Minibinder design against a Halobacteriales Lrp/AsnC family regulator

The starting design was an 83-residue helical minibinder set against a patch of helix and strand on an Lrp/AsnC family transcriptional regulator from Halobacteriales. The structures were computed, as was every verdict on whether a mutation helped, hurt or preserved binding; nothing was measured.

Target sequence, possibly one domain of the protein: MSSAELDAVDRGILHLLQEDARNLTPVDIARRLPVSEGTVRNRIERLEDDGVIRGYVPTLDYEAAGFPLKVAFTCTAPVSRQAALAESVLDTHRVVNVQELVSSRGNVRVVGVATDLNELMELAEDLIDAGLVIEEQTLMRHEYTQPFNHFGEEAATQN

Starting binder sequence: DEEKKEEKELEKQFEELEEKLKEFKEAISSGGSDDDSEKLRLKLINFVALTLAKMARAAKKNPKFAKLYKKFKKKAKKLVKLL

Predicted starting complex, target first:
């Protein structure tokens, strides 16, 4: 659905789900927003149907999961093959995320994980063999994340 | 010819790798913190991986250098294991 705009309740729901989608129930959310549980359930369903919420997945600490090398590759693909290459490299063993970027250079970003130097080198070789030019390779250390908090201030101020 | 120019470029890239390895060993010997040592190790791993990936691209463009690339790759892995 194209240009449906989010209202303050939708934005409050999205903020709260970004904090804890696994344990907050619609009842819990309704205690914190000026709407009923039924309204929360309907809004969540609509947000999912409209594709604003694409899904629910855990975030992982890959080092704790046995993959201490998390790497981002900024790559260049020929513009005519950008989408096809992005899709094909996602099938590569060890690749966990691929992004198309708008750029004349560095138009595909690939994130992968590896257990050691050998796997990291194999991953880089796989990308080159697929036809990507690696412009930059960056090992990632610690990640810090915060929910988008703009929604809650507006709702709280008015109510 | 073209082959000799490409071979010299590959050798230059390997020499840069060896220089980086020396810098890493000197930094470790200077007694930096455990966190500083890990950062240096990750920088070396990243440099080795990127350098060899670029050498692989060069060898892909000229298949005659595929054997030379594999030789350098083995040598580089051996040097990193000393760390």
């Amino acid at each position: 659905m194209s240009s449906a705009e989010l209202d303050a309740v939708d934005r409050g729901i999205l903020h709260l789900l970004q904090e804890d989608a696994r344990n907050l129930t619609p009842v819990d959310i309704a205690r914190r927003l000026p709407v009923s549980e039924g309204t929360v359930r309907n809004r969540i369903e609509r947000l999912e149907d409209d594709g604003v919420i694409r899904g629910y997945v855990p975030t992982l600490d890959y080092e704790a999961a046995g993959f201490p090398l998390k790497v981002a590759f900024t790559c260049t693909a020929p513009v005519s093959r950008q989408a096809a290459l992005a899709e094909s490299v996602l099938d590569t063993h060890r690749v966990v995320n691929v992004q198309e970027l708008v750029s004349s250079r560095g138009n595909v970003r690939v994130v992968g994980v590896a257990t050691d130097l050998n796997e990291l080198m194999e991953l880089a070789e796989d990308l080159i063999d697929a036809g990507l030019v690696i412009e930059e390779q960056t090992l990632m250390r610690h990640e810090y994340t915060q929910p988008f908090n703009h929604f809650g201030e507006e709702a709280a101020t008015q109510n | 010819d073209e082959e000799k120019k490409e071979e010299k470029e590959l050798e230059k890239q390997f020499e840069e790798l060896e220089e980086k390895l020396k810098e890493f060993k000197e930094a470790i010997s200077s007694g930096g913190s455990d966190d500083d040592s890990e950062k240096l190790r990750l920088k070396l791993i990243n440099f080795v991986a990127l350098t060899l990936a670029k050498m692989a691209r060069a060898a892909k463009k000229n298949p005659k250098f595929a054997k030379l690339y594999k030789k350098f790759k083995k040598k580089a892995k051996k040097l990193v294991k000393l760390l």

The binder's helix 2 ran from target Arg141, past the strand bearing Gln137 and Leu139, to the target helix spanning Leu117 to Asp129. Its helix 3 lay against that same target helix, meeting Leu117, Asn118, Met121 and Glu125. Each step mutated the binder and was compared with the parent sequence, meaning the best design up to that point.

Step 1. Asn46Phe replaced a helix 2 residue that hydrogen-bonded to the backbone and side chain of target Gln137 and rested against Leu139. The mutation appeared to compromise predicted binding and was dropped. The variant could not be placed reliably on the target. A phenyl ring cannot reproduce the amide's hydrogen bonds, and its bulk may have fitted poorly beside the strand.

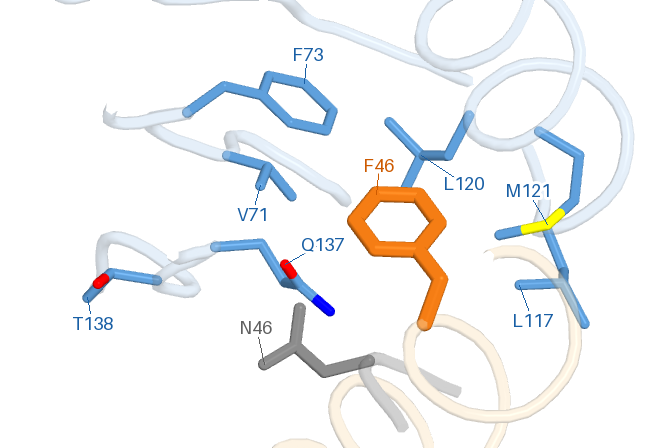
Asn46Phe is shown near target Leu120, Gln137 and Thr138, with the old side chain gray, the new one orange and target residues blue. Dashes in these pictures mark polar contacts in a single prediction; a bond that most other predictions lack is treated as absent in the text.

Step 2. Ile45Thr changed a helix 2 residue that only grazed target Leu69, Leu117, Leu120 and Leu139. It was expected to weaken the complex, so Ile45 stayed. No dependable binding arrangement emerged. Threonine is shorter and carries a hydroxyl, which probably made it a poor match for a cluster of leucines.

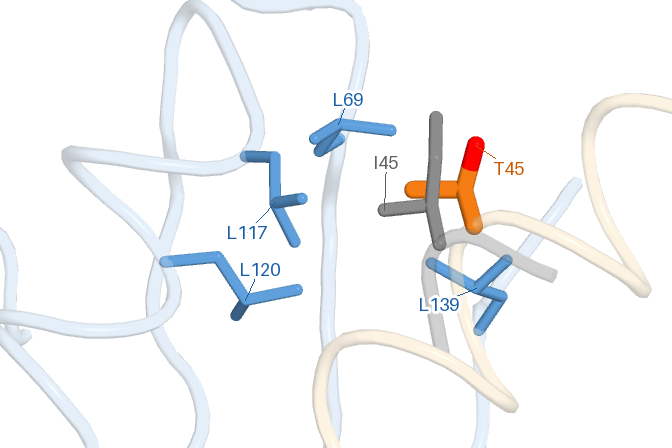
Ile45Thr is shown with target Leu69, Leu117, Leu120 and Leu139.

Step 3. Ile45Leu put an isomer of isoleucine in the same position, at the edge of those target leucines. With it applied, modelled binding weakened, and it was discarded. The placement was again uncertain. Since leucine preserves size and hydrophobicity, the two substitutions together suggested that isoleucine's particular shape mattered, although its light contacts did not show why.

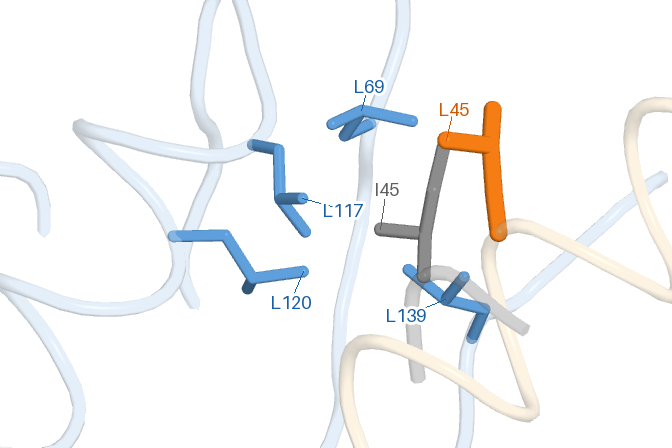
Ile45Leu is shown among target Leu69, Leu117, Leu120 and Leu139.

Step 4. Lys60Tyr altered a residue late in helix 2 that just reached target Asp129. Given this mutation, the model expected diminished binding, and the parent sequence stood. There was no trustworthy complex to inspect, but removing a positive charge beside an aspartate plausibly cost some attraction.

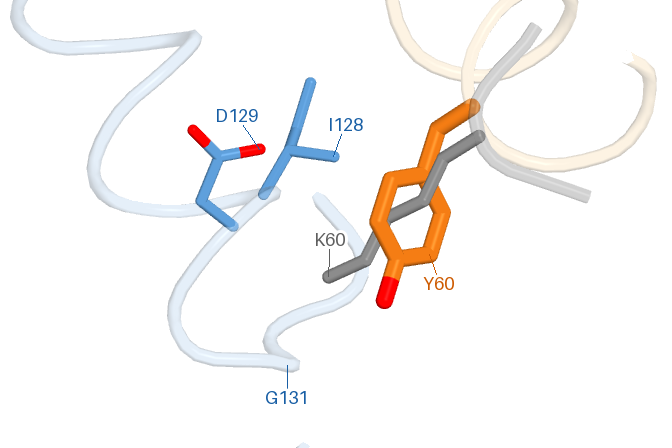
Lys60Tyr is shown beside target Ile128, Asp129 and Gly131.

Step 5. Asp35Trp+Val48Trp replaced two helix 2 residues: Asp35 formed a salt bridge with target Arg141, and Val48 lay against target Leu117. The pair appeared to reduce predicted binding and was not kept. The variant found no convincing position on the target. The lost charge pair, crowding near Leu117, or both could have been responsible.

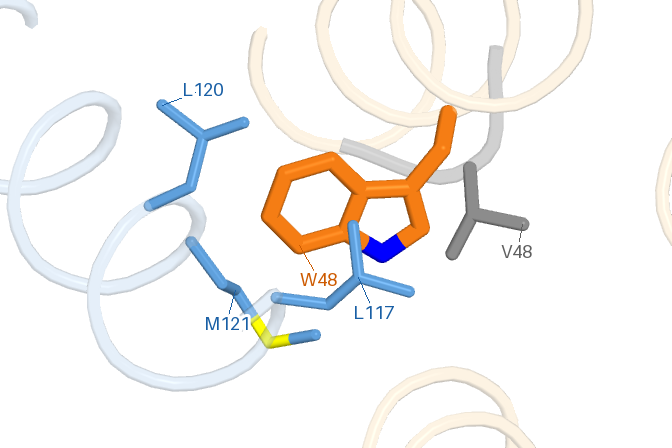
Val48Trp is shown with target Leu117, Leu120 and Met121.

Step 6. Tyr69Asp changed a helix 3 residue that hydrogen-bonded to target Glu125. A weaker complex was expected, and Tyr69 remained. The model could not settle how this variant docked. Exchanging a hydrogen-bond donor for a negative charge near a glutamate probably introduced repulsion.

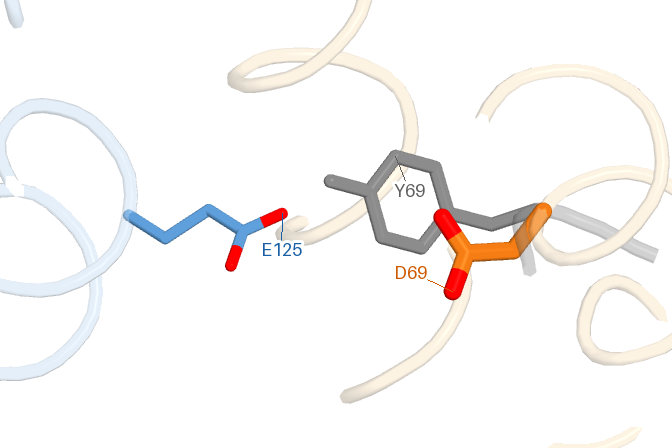
Tyr69Asp is shown near target Glu125, with the variant superimposed on the earlier design's pose.

Step 7. Lys60Arg returned to the lysine that lightly brushed target Asp129. With this mutation, modelled binding strengthened, and the variant became the parent sequence. Arg60 formed a salt bridge with Asp129. Elsewhere, binder Tyr69 settled against target Glu125, while binder Arg57 came away from target Ile128. Arginine keeps the charge that tyrosine removed, and its longer reach and broad guanidinium group probably engaged the carboxylate better than lysine had.

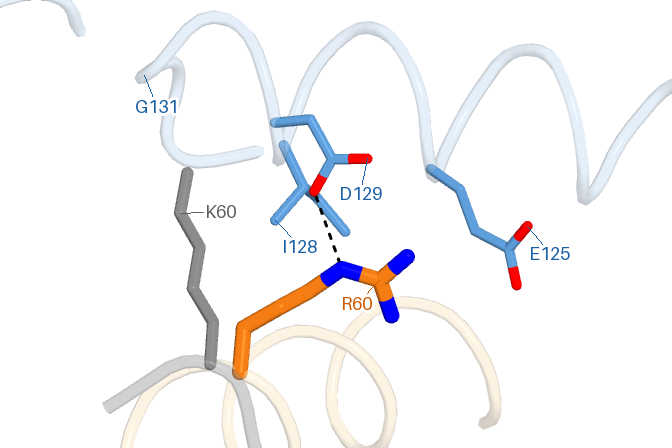
Lys60Arg is shown with target Glu125, Ile128 and Asp129.

Step 8. Ala49Ser added a hydroxyl to a small helix 2 residue that sat against target Leu120. The model expected improved binding, and the mutation was carried forward. Ser49 retained the Leu120 contact and gained a hydrogen bond to target Gln137. Serine was apparently small enough to fit the existing space while offering a partner to the nearby amide.

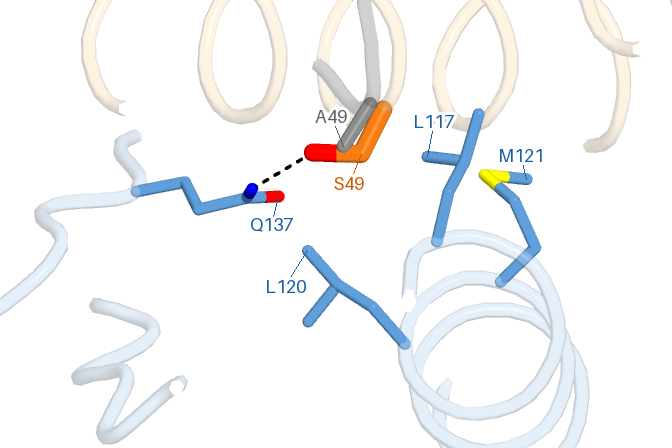
Ala49Ser is shown with target Leu117, Leu120, Met121 and Gln137.

Step 9. Val80Asn replaced a residue near the end of helix 3 that leaned on target Leu117. It appeared to boost predicted binding and joined the parent sequence. Asn80 touched target Asp116, Leu117 and Asn118, hydrogen-bonding to the backbone of the latter two. Binder Ala76 gained contact with target Met121, and binder Lys77 lost its hydrogen bond to Asn118. Backbone NH groups at the start of a helix lack partners within that helix, so Asn80 probably served as a cap, which valine cannot do.

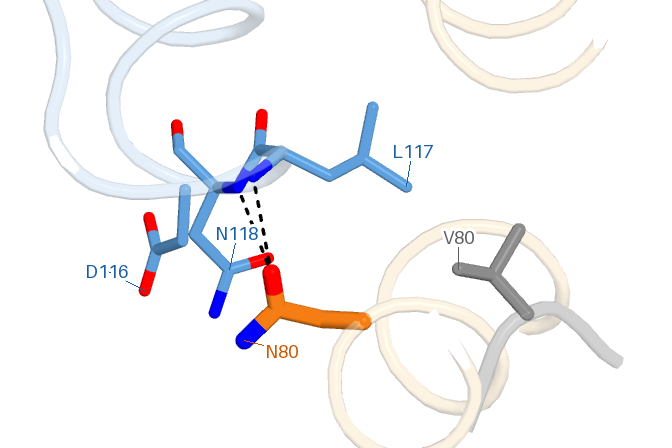
Val80Asn is shown with target Asp116, Leu117 and Asn118, with the old binder superimposed on the new pose.

Step 10. Ala53Glu changed a helix 2 residue in marginal contact with target Ala124, Ile128 and Ile134. It was expected to weaken the complex greatly and was rejected. Glu53 pressed against both isoleucines, and binder Asn46 no longer packed against target Gln137. The likely cost was forcing a larger, charged side chain into a nonpolar spot with no countercharge.

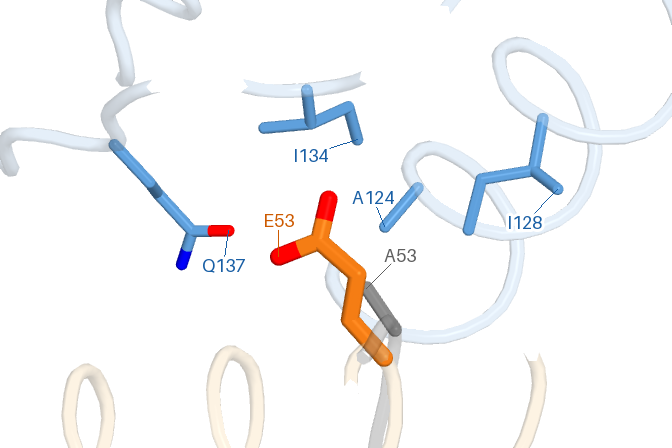
Ala53Glu is shown with target Ala124, Ile128, Ile134 and Gln137.

Step 11. Lys39Leu replaced a helix 2 lysine that lay against target Arg141, bringing like charges close together. With it applied, modelled binding stayed about the same, and Lys39 was retained. Leu39 still touched Arg141, without the charge conflict. The repulsion may have been mild to begin with, perhaps offset by binder Asp35 nearby.

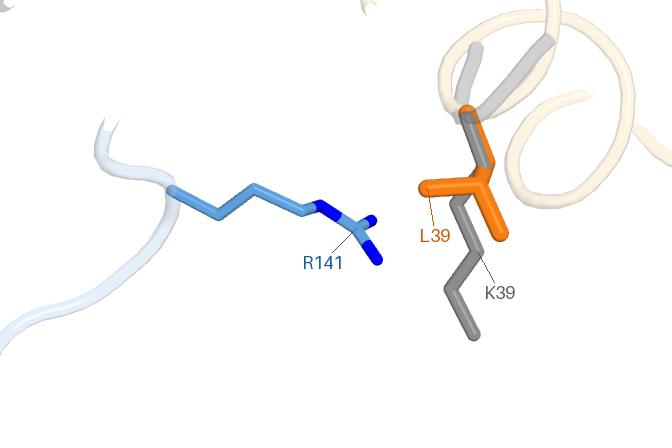
Lys39Leu is shown beside target Arg141.

Step 12. Ala53Trp revisited the alanine that skimmed target Ala124, Ile128 and Ile134. The model expected diminished binding, so Ala53 stayed. Trp53 contacted those residues and hydrogen-bonded to target Gln137, but binder Arg57 lost contact with target Val133, and binder Arg60 with Ile128. Both larger residues tried here disturbed other contacts, suggesting limited room, with glutamate's charge perhaps explaining its heavier penalty.

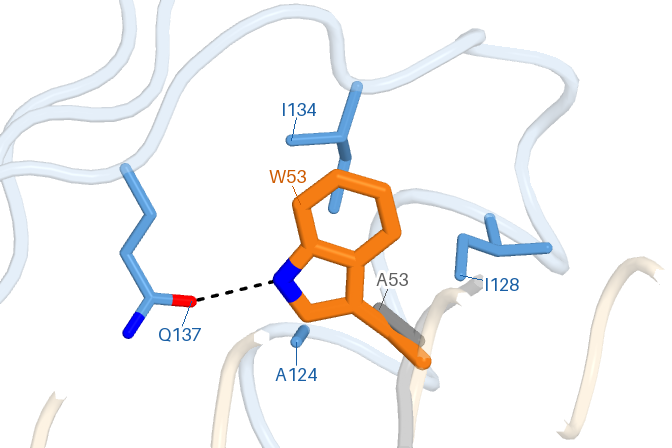
Ala53Trp is shown among target Ala124, Ile128, Ile134 and Gln137.

Step 13. Leu42Gln altered a helix 2 residue nestled against target Leu139 and Arg141. It appeared to compromise predicted binding severely and was dropped. Gln42 still touched Leu139 and now hydrogen-bonded to Arg141, while binder Lys39 was no longer close to that arginine's charge. These seemingly helpful changes did not explain the result. Possibly the nonpolar cover over Leu139 and the arginine's aliphatic stem was worth much more than a hydrogen bond.

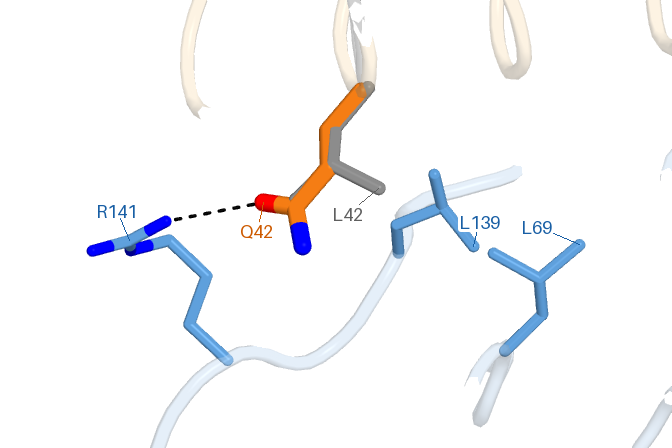
Leu42Gln is shown with target Leu69, Leu139 and Arg141.

Step 14. Lys73His+Asn80Ser changed two helix 3 residues: Lys73 formed a salt bridge with target Glu125, and Asn80 bonded to the backbone of target Leu117 and Asn118. The pair was expected to leave the complex about as stable, and the parent sequence was unchanged. His73 scarcely reached Glu125. Ser80 touched Leu117 and Asn118 but hydrogen-bonded only to the Asn118 backbone. Binder Ala56 and Tyr69 gained packing against Glu125, and binder Arg60 left target Ile128. Serine may have preserved enough of the cap, and the new packing may have offset the lost salt bridge, but the effects could not be separated.

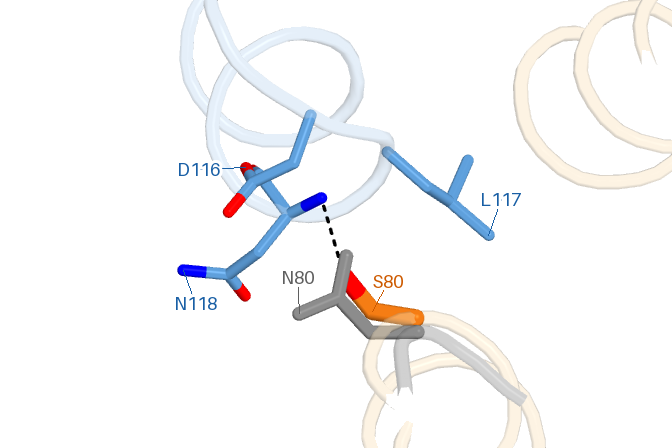
Asn80Ser is shown with target Asp116, Leu117 and Asn118.

Step 15. Leu52Phe+Arg57Gln replaced two helix 2 residues, Leu52 resting on target Met121 and Arg57 on target Val133. With both applied, modelled binding strengthened, and both entered the parent sequence. Phe52 spanned target Met121 and Glu125. Gln57 lay against target Ile128, Val133 and Ile134 and hydrogen-bonded to the Ile134 backbone. Binder Leu50 also gained contact with target Glu136, and binder Arg60 added a salt bridge to Glu125. The broader ring or the neutral amide's fit against the strand could have helped; this step alone could not say which.

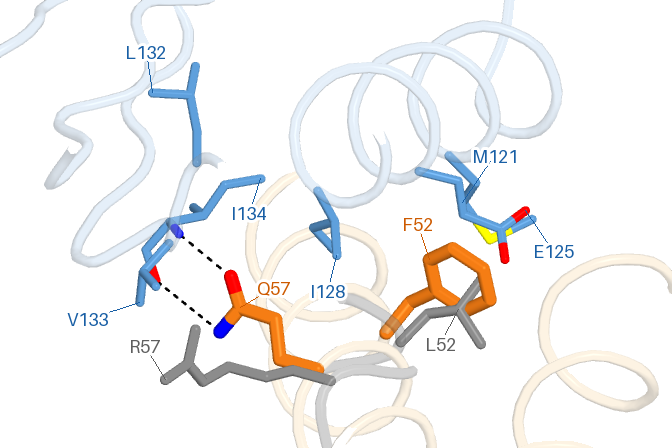
Leu52Phe+Arg57Gln is shown with target Met121, Glu125, Ile128, Val133 and Ile134.

Step 16. Leu50Asn+Tyr69His changed Leu50 in helix 2, which lay on target Glu136 and Gln137, and Tyr69 in helix 3, which hydrogen-bonded to target Glu125. The model expected essentially unaltered binding, and neither mutation was kept. Asn50 touched Gln137 and bonded to its backbone, while His69 only brushed Glu125. The backbone of binder Ser49 gained a hydrogen bond to Gln137, but binder Asn46 lost its bonds and packing with that residue. Gln137 thus seemed to have traded partners. Histidine, unlike aspartate at position 69, brought no negative charge, which may explain why it was tolerated in this pair.

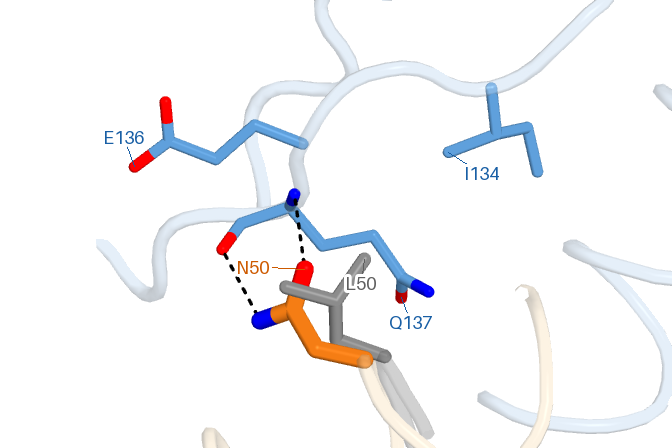
Leu50Asn is shown with target Ile134, Glu136 and Gln137.

Step 17. Phe52Ala removed the ring that covered target Met121 and Glu125. It appeared neutral for predicted binding, so Phe52 remained. Ala52 hardly reached Met121, and the contact of binder Leu50 with target Glu136 disappeared, as did the salt bridge from binder Arg60 to Glu125. The ring and those contacts therefore seemed dispensable. This pointed to Arg57Gln as the likelier source of the gain in step 15, although it was never tried alone.

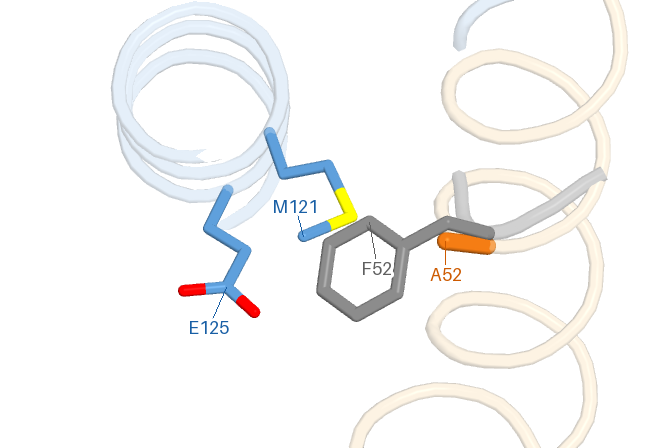
Phe52Ala is shown beside target Met121 and Glu125.

The best design was the one from step 15, carrying Ala49Ser+Leu52Phe+Arg57Gln+Lys60Arg+Val80Asn. It was predicted to bind far better than the starting design, with a confidently modelled interface.

Final binder sequence: DEEKKEEKELEKQFEELEEKLKEFKEAISSGGSDDDSEKLRLKLINFVSLTFAKMAQAARKNPKFAKLYKKFKKKAKKLNKLL

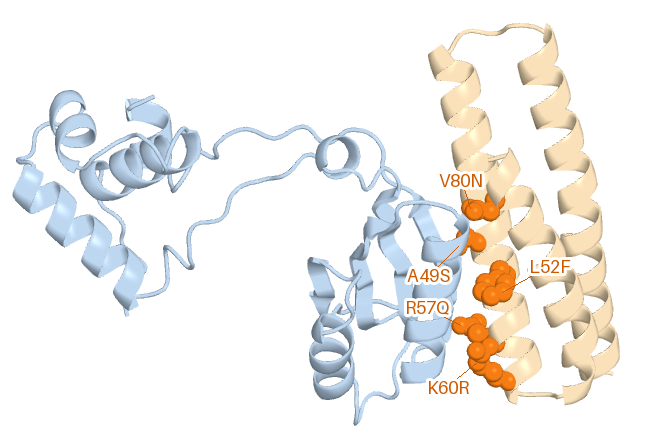
The final complex is shown with the target pale blue, the binder pale orange and the side chains that differ from the start as orange spheres.

Overall, the predictions favored a nonpolar core with well-placed polar groups around it. The core needed leucine at binder position 42, over target Leu139 and Arg141, and isoleucine at 45, which in the final complex packed against target Leu69 and Leu139. Position 53, facing target Ala124, Ile128 and Ile134, did best as alanine. Polar groups were favored where they had a definite partner: Asn46 and Ser49 at target Gln137, Arg60 at target Asp129, Asn80 at the backbone of target Leu117 and Asn118, and probably Gln57 at the backbone of target Ile134. Positions 39 and 52 were tolerant, and 50 and 73 accepted changes as part of paired mutations.

The predictions argued against polar residues at 42 or 45, even a leucine at 45, bulk or charge at 53, aromatic rings at 46 or 60, an acid at 69 facing target Glu125, and tryptophans at 35 and 48 together. Extra contacts or hydrogen bonds did not improve predicted binding when they came with crowding or with the loss of nonpolar character in the core.